The target is an HPr-rel-A system PqqD family peptide chaperone from Oxalobacteraceae.

Target sequence: MKWRAIAGGSSMRNWGDEYVVYNPLSGDSHLLGLAGGQILLKLQQAPLDSKALMEQLATDWQFDSEQDAIAQIDALLTDLGALALIERA

Starting antibody Fv, numbered sequentially along each chain: VH: QVQLVQSGAEVKKPGSSVKVSCKASGGNFLKASTHWVRQAPGQGLEYLGYINPGFERTNYNEKFKGRVTITADKSTSTAYMELSSLRSEDTAVYYCARGNADDKPTGRNYWGQGTMVTVSS VL: DVVMTQSPLSLPVTLGQPASISCRSSQSLQYNPDINHLYWFQQRPGQSPRRLIYKASNRVSGVPDRFSGSGSGTDFTLKISRVEAEDVGVYYCMQAYVSTLTFGQGTKLEIK

Co-folded model of the target and the binder:
Amino acid sequence: MKWRAIAGGSSMRNWGDEYVVYNPLSGDSHLLGLAGGQILLKLQQAPLDSKALMEQLATDWQFDSEQDAIAQIDALLTDLGALALIERA
Amino acid sequence: QVQLVQSGAEVKKPGSSVKVSCKASGGNFLKASTHWVRQAPGQGLEYLGYINPGFERTNYNEKFKGRVTITADKSTSTAYMELSSLRSEDTAVYYCARGNADDKPTGRNYWGQGTMVTVSS
Amino acid sequence: DVVMTQSPLSLPVTLGQPASISCRSSQSLQYNPDINHLYWFQQRPGQSPRRLIYKASNRVSGVPDRFSGSGSGTDFTLKISRVEAEDVGVYYCMQAYVSTLTFGQGTKLEIK
């Protein structure tokens, strides 16, 4: 199942090991960790599912279990969806 | 190169808690999981769980659910494992381990030197 | 939990001879045709474990080429083509297919 960033996108700034994200549609600001911020950036470029996200992150993230990595990504995607930063594609 | 340095040996009484630290240097602390493994004297390796600081997620071996807590401090690149309600059978060397997320595909992982925890009544 | 079973548990070997250690998992560790989440570790006396083989058959950089891993699915083997004195220690297989990682019981390799 693919996800995509919301229409119009969100403003994002990297601040150390975190991302500050502004959603212009809601007016809300969010603090995301490194993985959440990087996943949101990738979804702003193209719709992706959790397997494709895992594969792209694996270029510089070390995953011990591909099934566990997909589960962690799915949990982050659910959280980002609940924040109205992404939607089902 | 990744190096993991653990806190020193501890002697504990049954029913108490222990918190072992694992400071990482080199590599990217946030882009790999830190795993905790123990080894009772003369015994094999037993897995406790992990933390991925960049995903801000943990996973625990169900055998230790409710007794083990794994945390990380991103600012000091240090992972912690706390084991509560200690019993004599918790006497073991406790290891942290992690892969190097910034390393080329070498297959290497890295282990701390181990921390002996002795639980005696 | 995935149960990992090693054999033999004790492996006395004459210097220069080959050694073989078997590891069986209670479920398939195969992610796809090319990837099995099975790892081999060595623990020399008094030392922390170190990884020898990742994803069943890939030798970690710097590990001598006398070490090789093979197998897929549920059955895996670590081979040492010519045992040397520094190979003494305990060898563990480990699965990383599911989040709760599990180890085999260990195989103690000794020079007889």
């Amino acid at each position: 199942m693919k996800w995509r960033a919301i229409a119009g996108g969100s403003s994002m700034r990297n601040w150390g090991d975190e991302y500050v994200v502004y959603n212009p549609l809601s007016g809300d600001s969010h603090l995301l960790g490194l993985a959440g911020g990087q996943i949101l950036l990738k979804l702003q470029q193209a719709p992706l599912d959790s397997k494709a996200l895992m594969e792209q992150l694996a270029t510089d993230w070390q995953f011990d279990s591909e099934q566990d990595a997909i589960a962690q990504i799915d949990a982050l995607l659910t959280d980002l969806g609940a924040l109205a930063l992404i939607e089902r594609a | 190169q990744v190096q993991l340095v653990q806190s020193g040996a501890e002697v504990k009484k049954p029913g108490s808690s222990v918190k072992v630290s694992c400071k990482a240097s080199g590599g990217n602390f946030l882009k790999a999981s830190t795993h905790w493994v123990r080894q009772a004297p003369g015994q094999g390796l037993e897995y406790l769980g992990y933390i991925n600081p960049g995903f801000e997620r943990t996973n625990y071996n169900e055998k230790f659910k409710g007794r083990v807590t794994i945390t990380a401090d991103k600012s000091t690149s240090t992972a912690y494992m706390e084991l509560s309600s200690l019993r004599s059978e918790d006497t073991a060397v406790y290891y942290c381990a992690r892969g190097n997320a910034d390393d080329k595909p070498t297959g290497r992982n890295y282990w701390g030197q181990g921390t002996m925890v002795t639980v005696s009544s | 939990d995935v149960v990992m079973t090693q054999s033999p548990l004790s492996l006395p070997v004459t210097l220069g001879q080959p050694a073989s250690i078997s590891c069986r998992s209670s479920q398939s560790l195969q992610y796809n045709p090319d990837i099995n989440h099975l790892y081999w570790f060595q623990q020399r006396p008094g030392q922390s474990p170190r990884r020898l083989i990742y994803k069943a058959s890939n030798r970690v950089s710097g590990v001598p080429d006398r070490f090789s891993g093979s197998g897929s699915g549920t059955d895996f083997t670590l081979k040492i083509s010519r045992v040397e004195a520094e190979d003494v220690g305990v060898y563990y297989c480990m699965q990383a297919y599911v989040s709760t990682l599990t180890f085999g019981q260990g195989t103690k390799l000794e020079i007889k």

All structures and effects on binding described here are computed, and none has been tested experimentally.

## Round 1: heavy 56 and 57

In CDR-H2, heavy Glu56 sits near the like-charged target Glu18, while heavy Arg57 touches target Ala75 and forms a salt bridge with Asp79. What follows from heavy E56T and R57N?

Prediction: Modeled binding is greatly reduced, and the starting design remains the incumbent. No reliable bound arrangement emerges. Losing arginine's contacts may outweigh any relief from repulsion, but neither substitution is isolated.

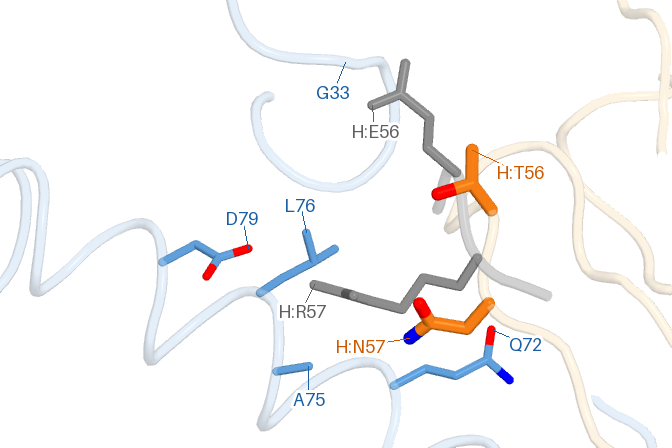
Heavy R57N and E56T (old side chains gray, new orange) with target Ala75, Leu76 and Asp79 (blue). The close-ups each come from a single predicted structure, whose polar contacts are dashed; the text follows the consensus of the predictions, so the two can differ.

## Round 2: heavy 50 and light 98

Heavy Tyr50 hydrogen-bonds to target Asp68 and Gln72, whereas light Val98 has no lasting target contact. How do heavy Y50T and light V98T fare?

Prediction: The pair is predicted to be advantageous and enters the incumbent. Neither threonine consistently reaches the target, but heavy Ala32 now meets target Gln62, and light His37 bonds to the target Glu66 backbone. The benefit may be indirect.

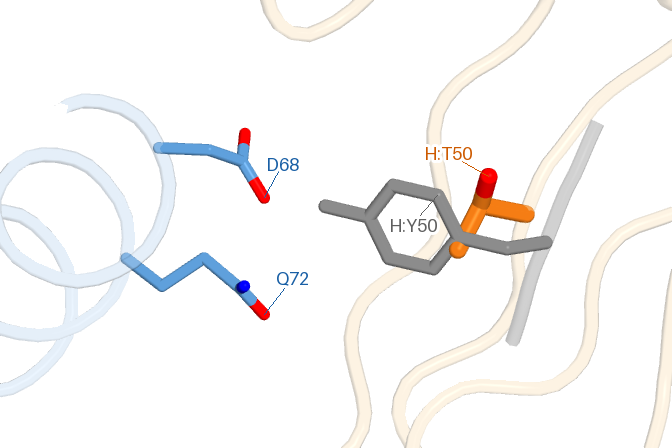
Heavy Y50T with target Asp68 and Gln72.

## Round 3: light 99

Light Ser99, in CDR-L3, hydrogen-bonds to target Asp68. What does light S99K do?

Prediction: Computed binding is reduced, so serine stays. Lysine rests against target Gln67 and Asp68 without a hydrogen bond or salt bridge. A short hydroxyl apparently fits better here than a long side chain, even one of complementary charge.

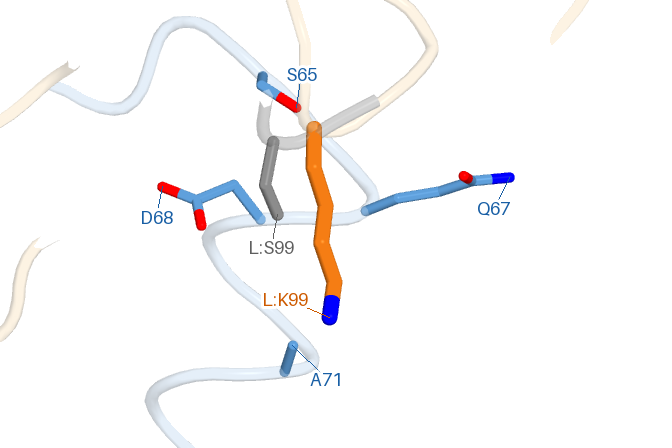
Light S99K with target Ser65, Gln67 and Asp68.

## Round 4: heavy 30 and light 97

Heavy Leu30 lies against target Asp17 and Leu34. Light Tyr97 touches and hydrogen-bonds to target Gln67. What comes of heavy L30N with light Y97S?

Prediction: They are predicted to be severely damaging and are discarded. Asparagine bonds to target Asp17 but leaves Leu34, and serine only grazes target Gln67. The new polar contact probably cannot repay the lost packing.

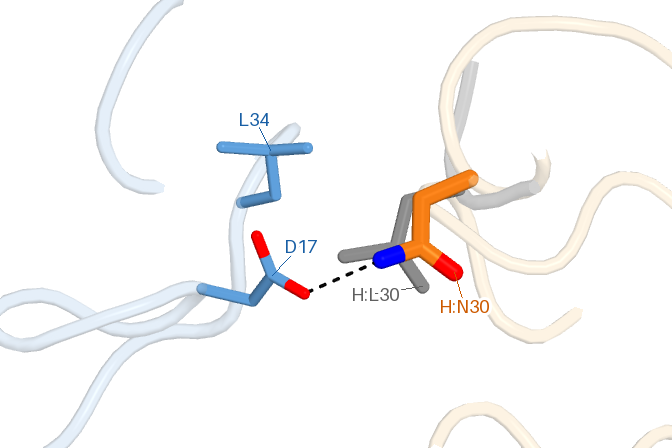
Heavy L30N with target Asp17 and Leu34.

## Round 5: heavy 32 and 54

Heavy Ala32 touches target Gln62, and heavy Gly54 shares a backbone hydrogen bond with target Ala35. How does the interface respond to heavy A32F and G54V?

Prediction: Expected binding is sharply reduced, and the incumbent stands. The antibody cannot be placed with confidence. Either larger side chain could crowd a spot where the proteins approach closely.

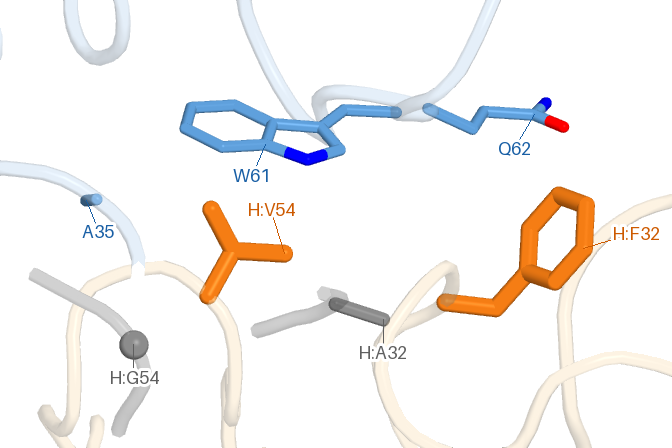
Heavy G54V and A32F with target Ala35, Trp61 and Gln62.

## Round 6: heavy 55 and 101

Heavy Phe55 nestles among target Ala35, Trp61, Phe63, Gln72, Ile73 and Leu76. Heavy Ala101, in CDR-H3, touches target Asp60, Trp61 and Gln62. What happens with heavy F55M and A101Y?

Prediction: This pair is predicted to be highly damaging and is dropped. No dependable complex results. Methionine may fill the largely hydrophobic pocket poorly, tyrosine may be too bulky, or both.

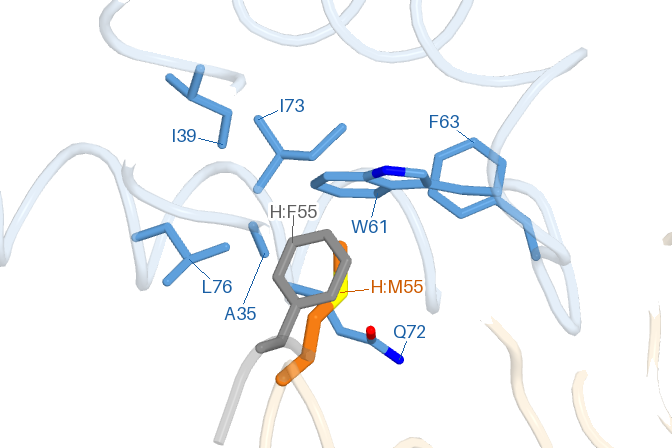
Heavy F55M with target Trp61, Phe63, Ile73 and Leu76.

## Round 7: heavy 99 and light 37

Heavy Gly99 brushes target Gln62. Light His37 touches target Ser65 and hydrogen-bonds to the backbone and side chain of Glu66. Where do heavy G99N and light H37F lead?

Prediction: Modeled binding is much reduced, so neither is kept. Asparagine contacts target Gln62 and bonds to Asp64, while phenylalanine touches target Ser65 and Glu66 without hydrogen bonds. Those missing bonds may matter, as may heavy Ala101 losing target Asp60 and Trp61.

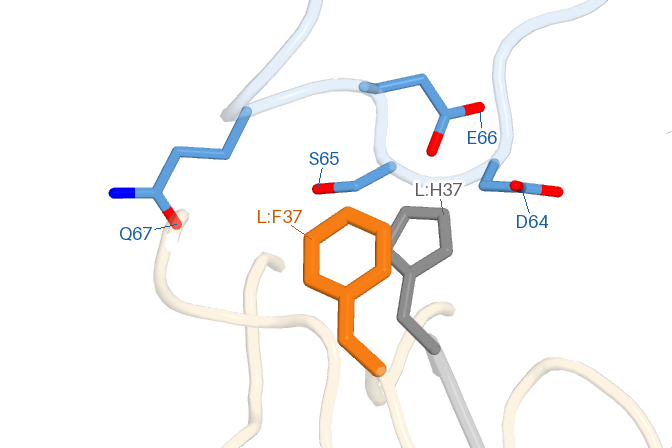
Light H37F with target Asp64, Ser65 and Glu66.

## Round 8: heavy 55

Heavy Phe55 occupies the pocket around target Trp61, Phe63 and Ile73. What difference does the added hydroxyl of heavy F55Y make?

Prediction: The substitution is predicted to be severely damaging, and phenylalanine stays. No convincing binding geometry is found. The pocket probably lacks either room or a bonding partner for a buried hydroxyl.

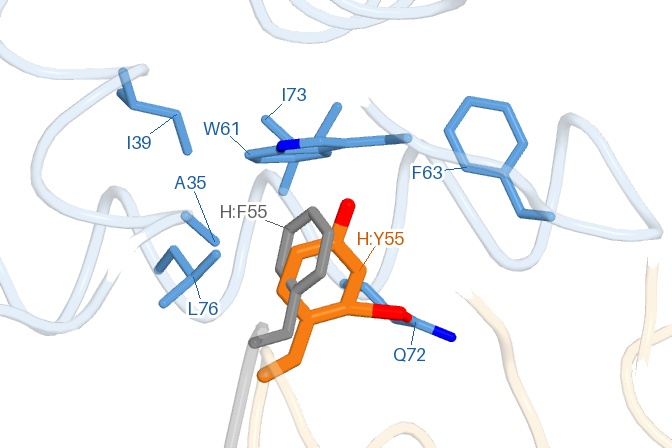
Heavy F55Y with target Ile39, Trp61, Phe63 and Ile73.

## Round 9: light 37

Light His37, in CDR-L1, touches target Ser65 and hydrogen-bonds to Glu66. How does light H37N compare?

Prediction: Computed binding is improved, giving a new incumbent. Asparagine retains the bond to the target Glu66 side chain, light Ile35 now touches that glutamate, and light Arg51 forms a salt bridge with target Asp64. A smaller polar residue may let its neighbors approach while keeping a bond that phenylalanine cannot make.

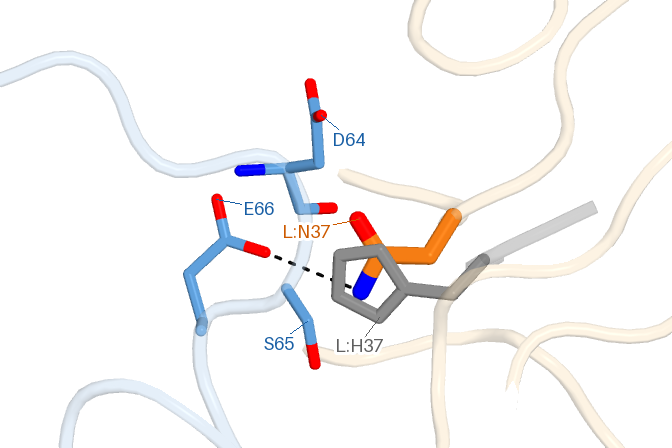
Light H37N with target Asp64, Ser65 and Glu66.

## Round 10: heavy 50 and 57

Heavy Thr50 makes no persistent target contact, while heavy Arg57 touches target Ala75 and pairs with Asp79. What do heavy T50Y and R57Y bring?

Prediction: Together they are predicted to be advantageous, and both carry forward. The restored heavy Tyr50 hydrogen-bonds to target Asp68 and Gln72, heavy Tyr57 lies on target Gln72 and Ala75, and heavy Asn52 gains a bond to target Gln72. Covering this helix apparently compensates for the lost salt bridge. Since removing heavy Tyr50 also accompanied a gain, its own contribution remains unclear.

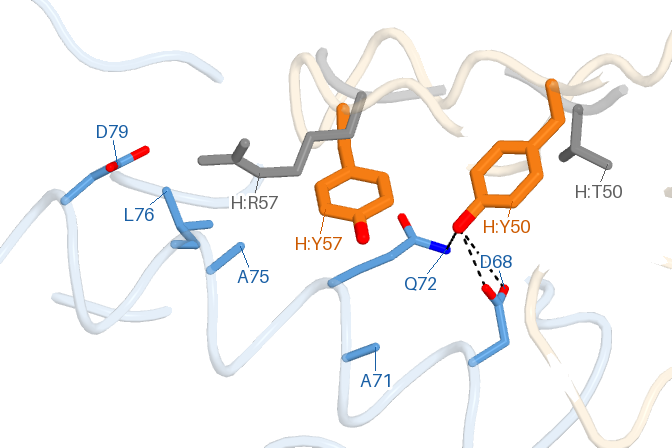
Heavy R57Y and T50Y with target Asp68, Gln72, Ala75 and Asp79.

## Round 11: heavy 55 and 104

Heavy Phe55 fills the hydrophobic pocket, and heavy Lys104 hydrogen-bonds to the backbone of target Ala58 and Trp61. What results from heavy F55W and K104Q?

Prediction: Expected binding is greatly reduced, and the incumbent holds. Tryptophan additionally reaches target Ile39 and Leu57, but heavy Gly54 loses its bond to target Ala35. Glutamine touches target Gln62 without lysine's backbone bonds. The larger ring may displace CDR-H2, though either substitution could be responsible.

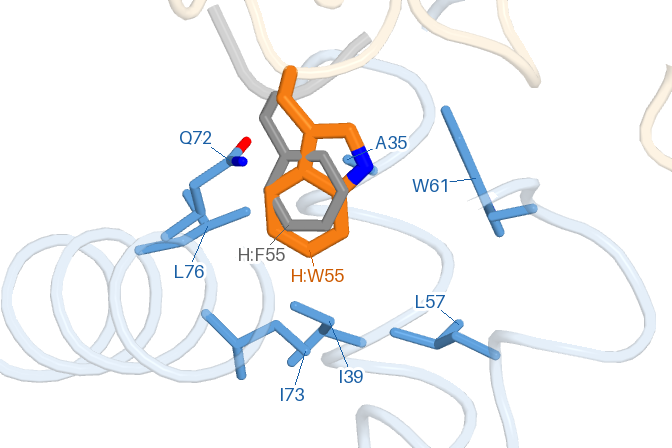
Heavy F55W with target Ala35, Ile39, Leu57 and Trp61.

## Round 12: heavy 104

Heavy Lys104 reaches from CDR-H3 to the target backbone at Ala58 and Trp61. What is the effect of heavy K104F?

Prediction: It is predicted to be damaging, so lysine remains. Phenylalanine merely skims target Thr59. The backbone carbonyls here likely favor a hydrogen-bond donor, which the ring lacks.

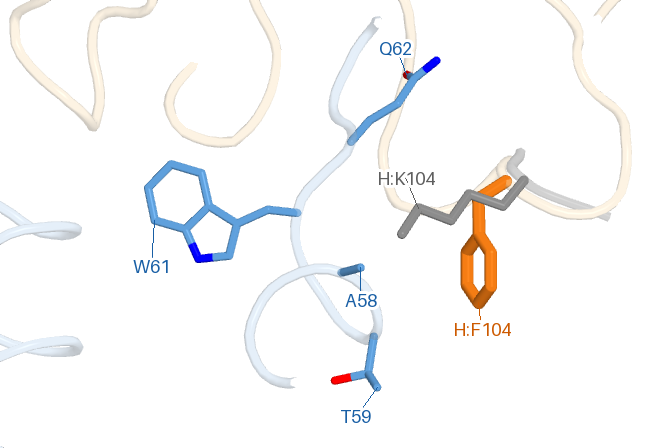
Heavy K104F with target Ala58, Thr59 and Trp61.

## Round 13: heavy 101

Heavy Ala101 sits against target Asp60, Trp61 and Gln62. How does heavy A101S fare?

Prediction: Modeled binding is essentially unchanged, and the incumbent keeps alanine. Serine still touches target Asp60 and Trp61 and bonds to the Asp60 backbone, but loses Gln62. The gain and loss may roughly cancel.

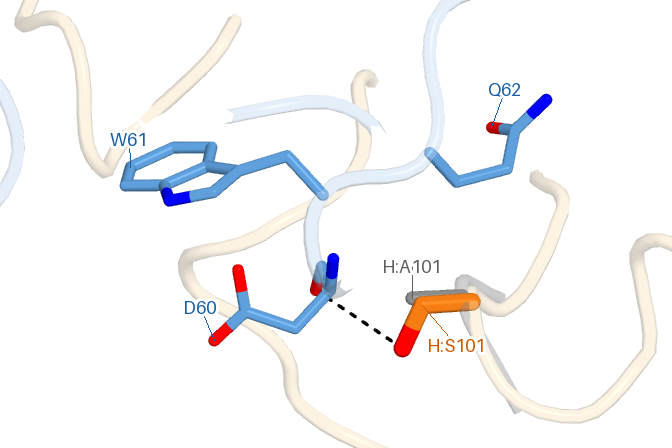
Heavy A101S with target Asp60, Trp61 and Gln62.

## Round 14: heavy 99

Heavy Gly99, in CDR-H3, makes only glancing contact with target Gln62. What does heavy G99D change?

Prediction: Computed binding is reduced, and glycine is retained. Aspartate touches and hydrogen-bonds to target Gln62 but lies near Asp64, suggesting repulsion. Bulk may also matter, since heavy Ala101 loses target Asp60, as it did in the round with heavy G99N.

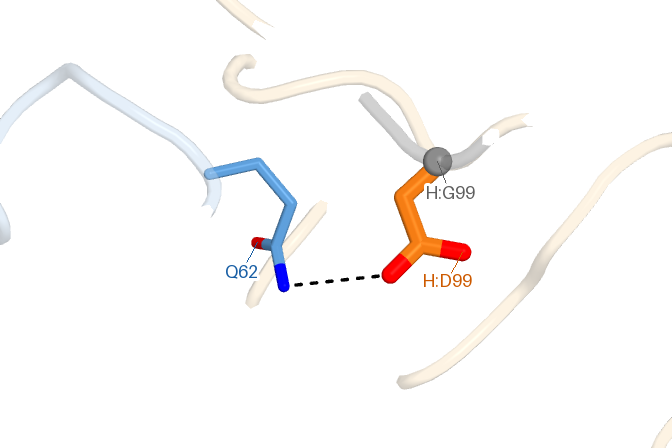
Heavy G99D with target Gln62.

## Round 15: heavy 50 and light 31

Heavy Tyr50 touches and hydrogen-bonds to target Asp68 and Gln72, while light Tyr31 rests on target Glu66. What follows from heavy Y50D and light Y31F?

Prediction: The combination is predicted to be strongly damaging and is set aside. The antibody shifts, phenylalanine adds contacts with target Gln67 and Ile70, and heavy His35 loses target Asp64. Repulsion between the new aspartate and target Asp68 is a plausible cause, though it is not isolated.

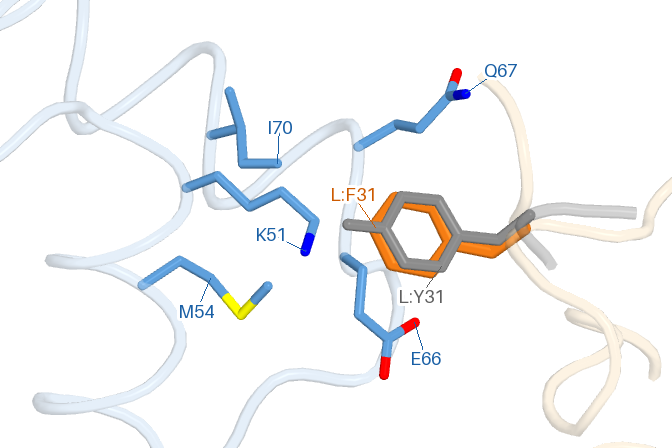
Light Y31F with target Glu66, Gln67 and Ile70.

## Round 16: heavy 55 and 57

Heavy Phe55 sits in the pocket, and heavy Tyr57 covers target Gln72 and Ala75. What happens with heavy F55T and Y57H?

Prediction: Expected binding is sharply reduced, leaving the incumbent in place. Threonine hydrogen-bonds to target Gln72 but misses Trp61, Phe63 and Ile73, and histidine loses target Ala75. Diminished hydrophobic packing is the likely cost.

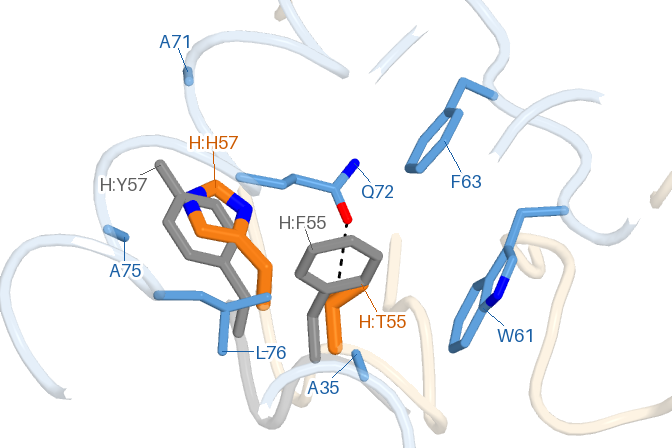
Heavy F55T and Y57H with target Trp61, Phe63, Gln72 and Ala75.

## What the predictions favor

The best design comes from round 10 and differs from the start by heavy R57Y, light H37N and light V98T. Its predicted binding is greatly improved, and its interface is modeled with confidence.

Final sequence: VH: QVQLVQSGAEVKKPGSSVKVSCKASGGNFLKASTHWVRQAPGQGLEYLGYINPGFEYTNYNEKFKGRVTITADKSTSTAYMELSSLRSEDTAVYYCARGNADDKPTGRNYWGQGTMVTVSS VL: DVVMTQSPLSLPVTLGQPASISCRSSQSLQYNPDINNLYWFQQRPGQSPRRLIYKASNRVSGVPDRFSGSGSGTDFTLKISRVEAEDVGVYYCMQAYTSTLTFGQGTKLEIK

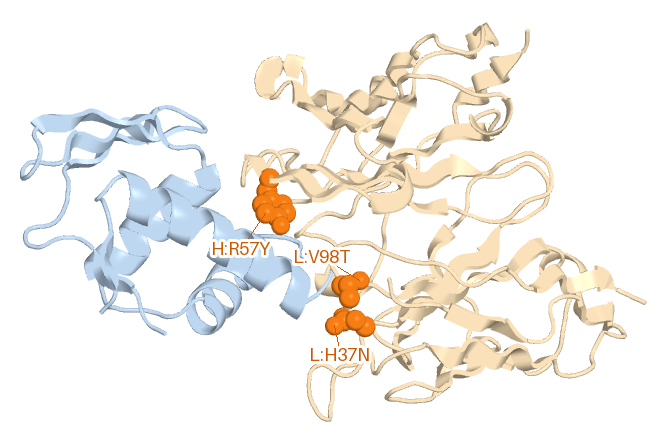
The final complex, with the target pale blue, the antibody pale orange and side chains that differ from the start as orange spheres.

The predictions favor phenylalanine at heavy 55 in the target's hydrophobic pocket, beside the backbone bond of heavy Gly54. They favor tyrosines together at heavy 50 and 57 along the helix bearing target Gln72. Packing by heavy Leu30 and light Tyr97 also appears useful, though they were only changed jointly.

Around this core, the preference is for hydrogen-bond donors of suitable length: light Asn37 for target Glu66, light Ser99 for target Asp68, and heavy Lys104 for the target backbone. Small residues seem to suit heavy 32, 54, 99 and 101, although much of that evidence comes from paired substitutions.

The predictions argue against resizing the pocket residue or making it polar, placing acidic side chains near target Asp64 or Asp68, and replacing the donors at light 37 or heavy 104 with nonpolar rings.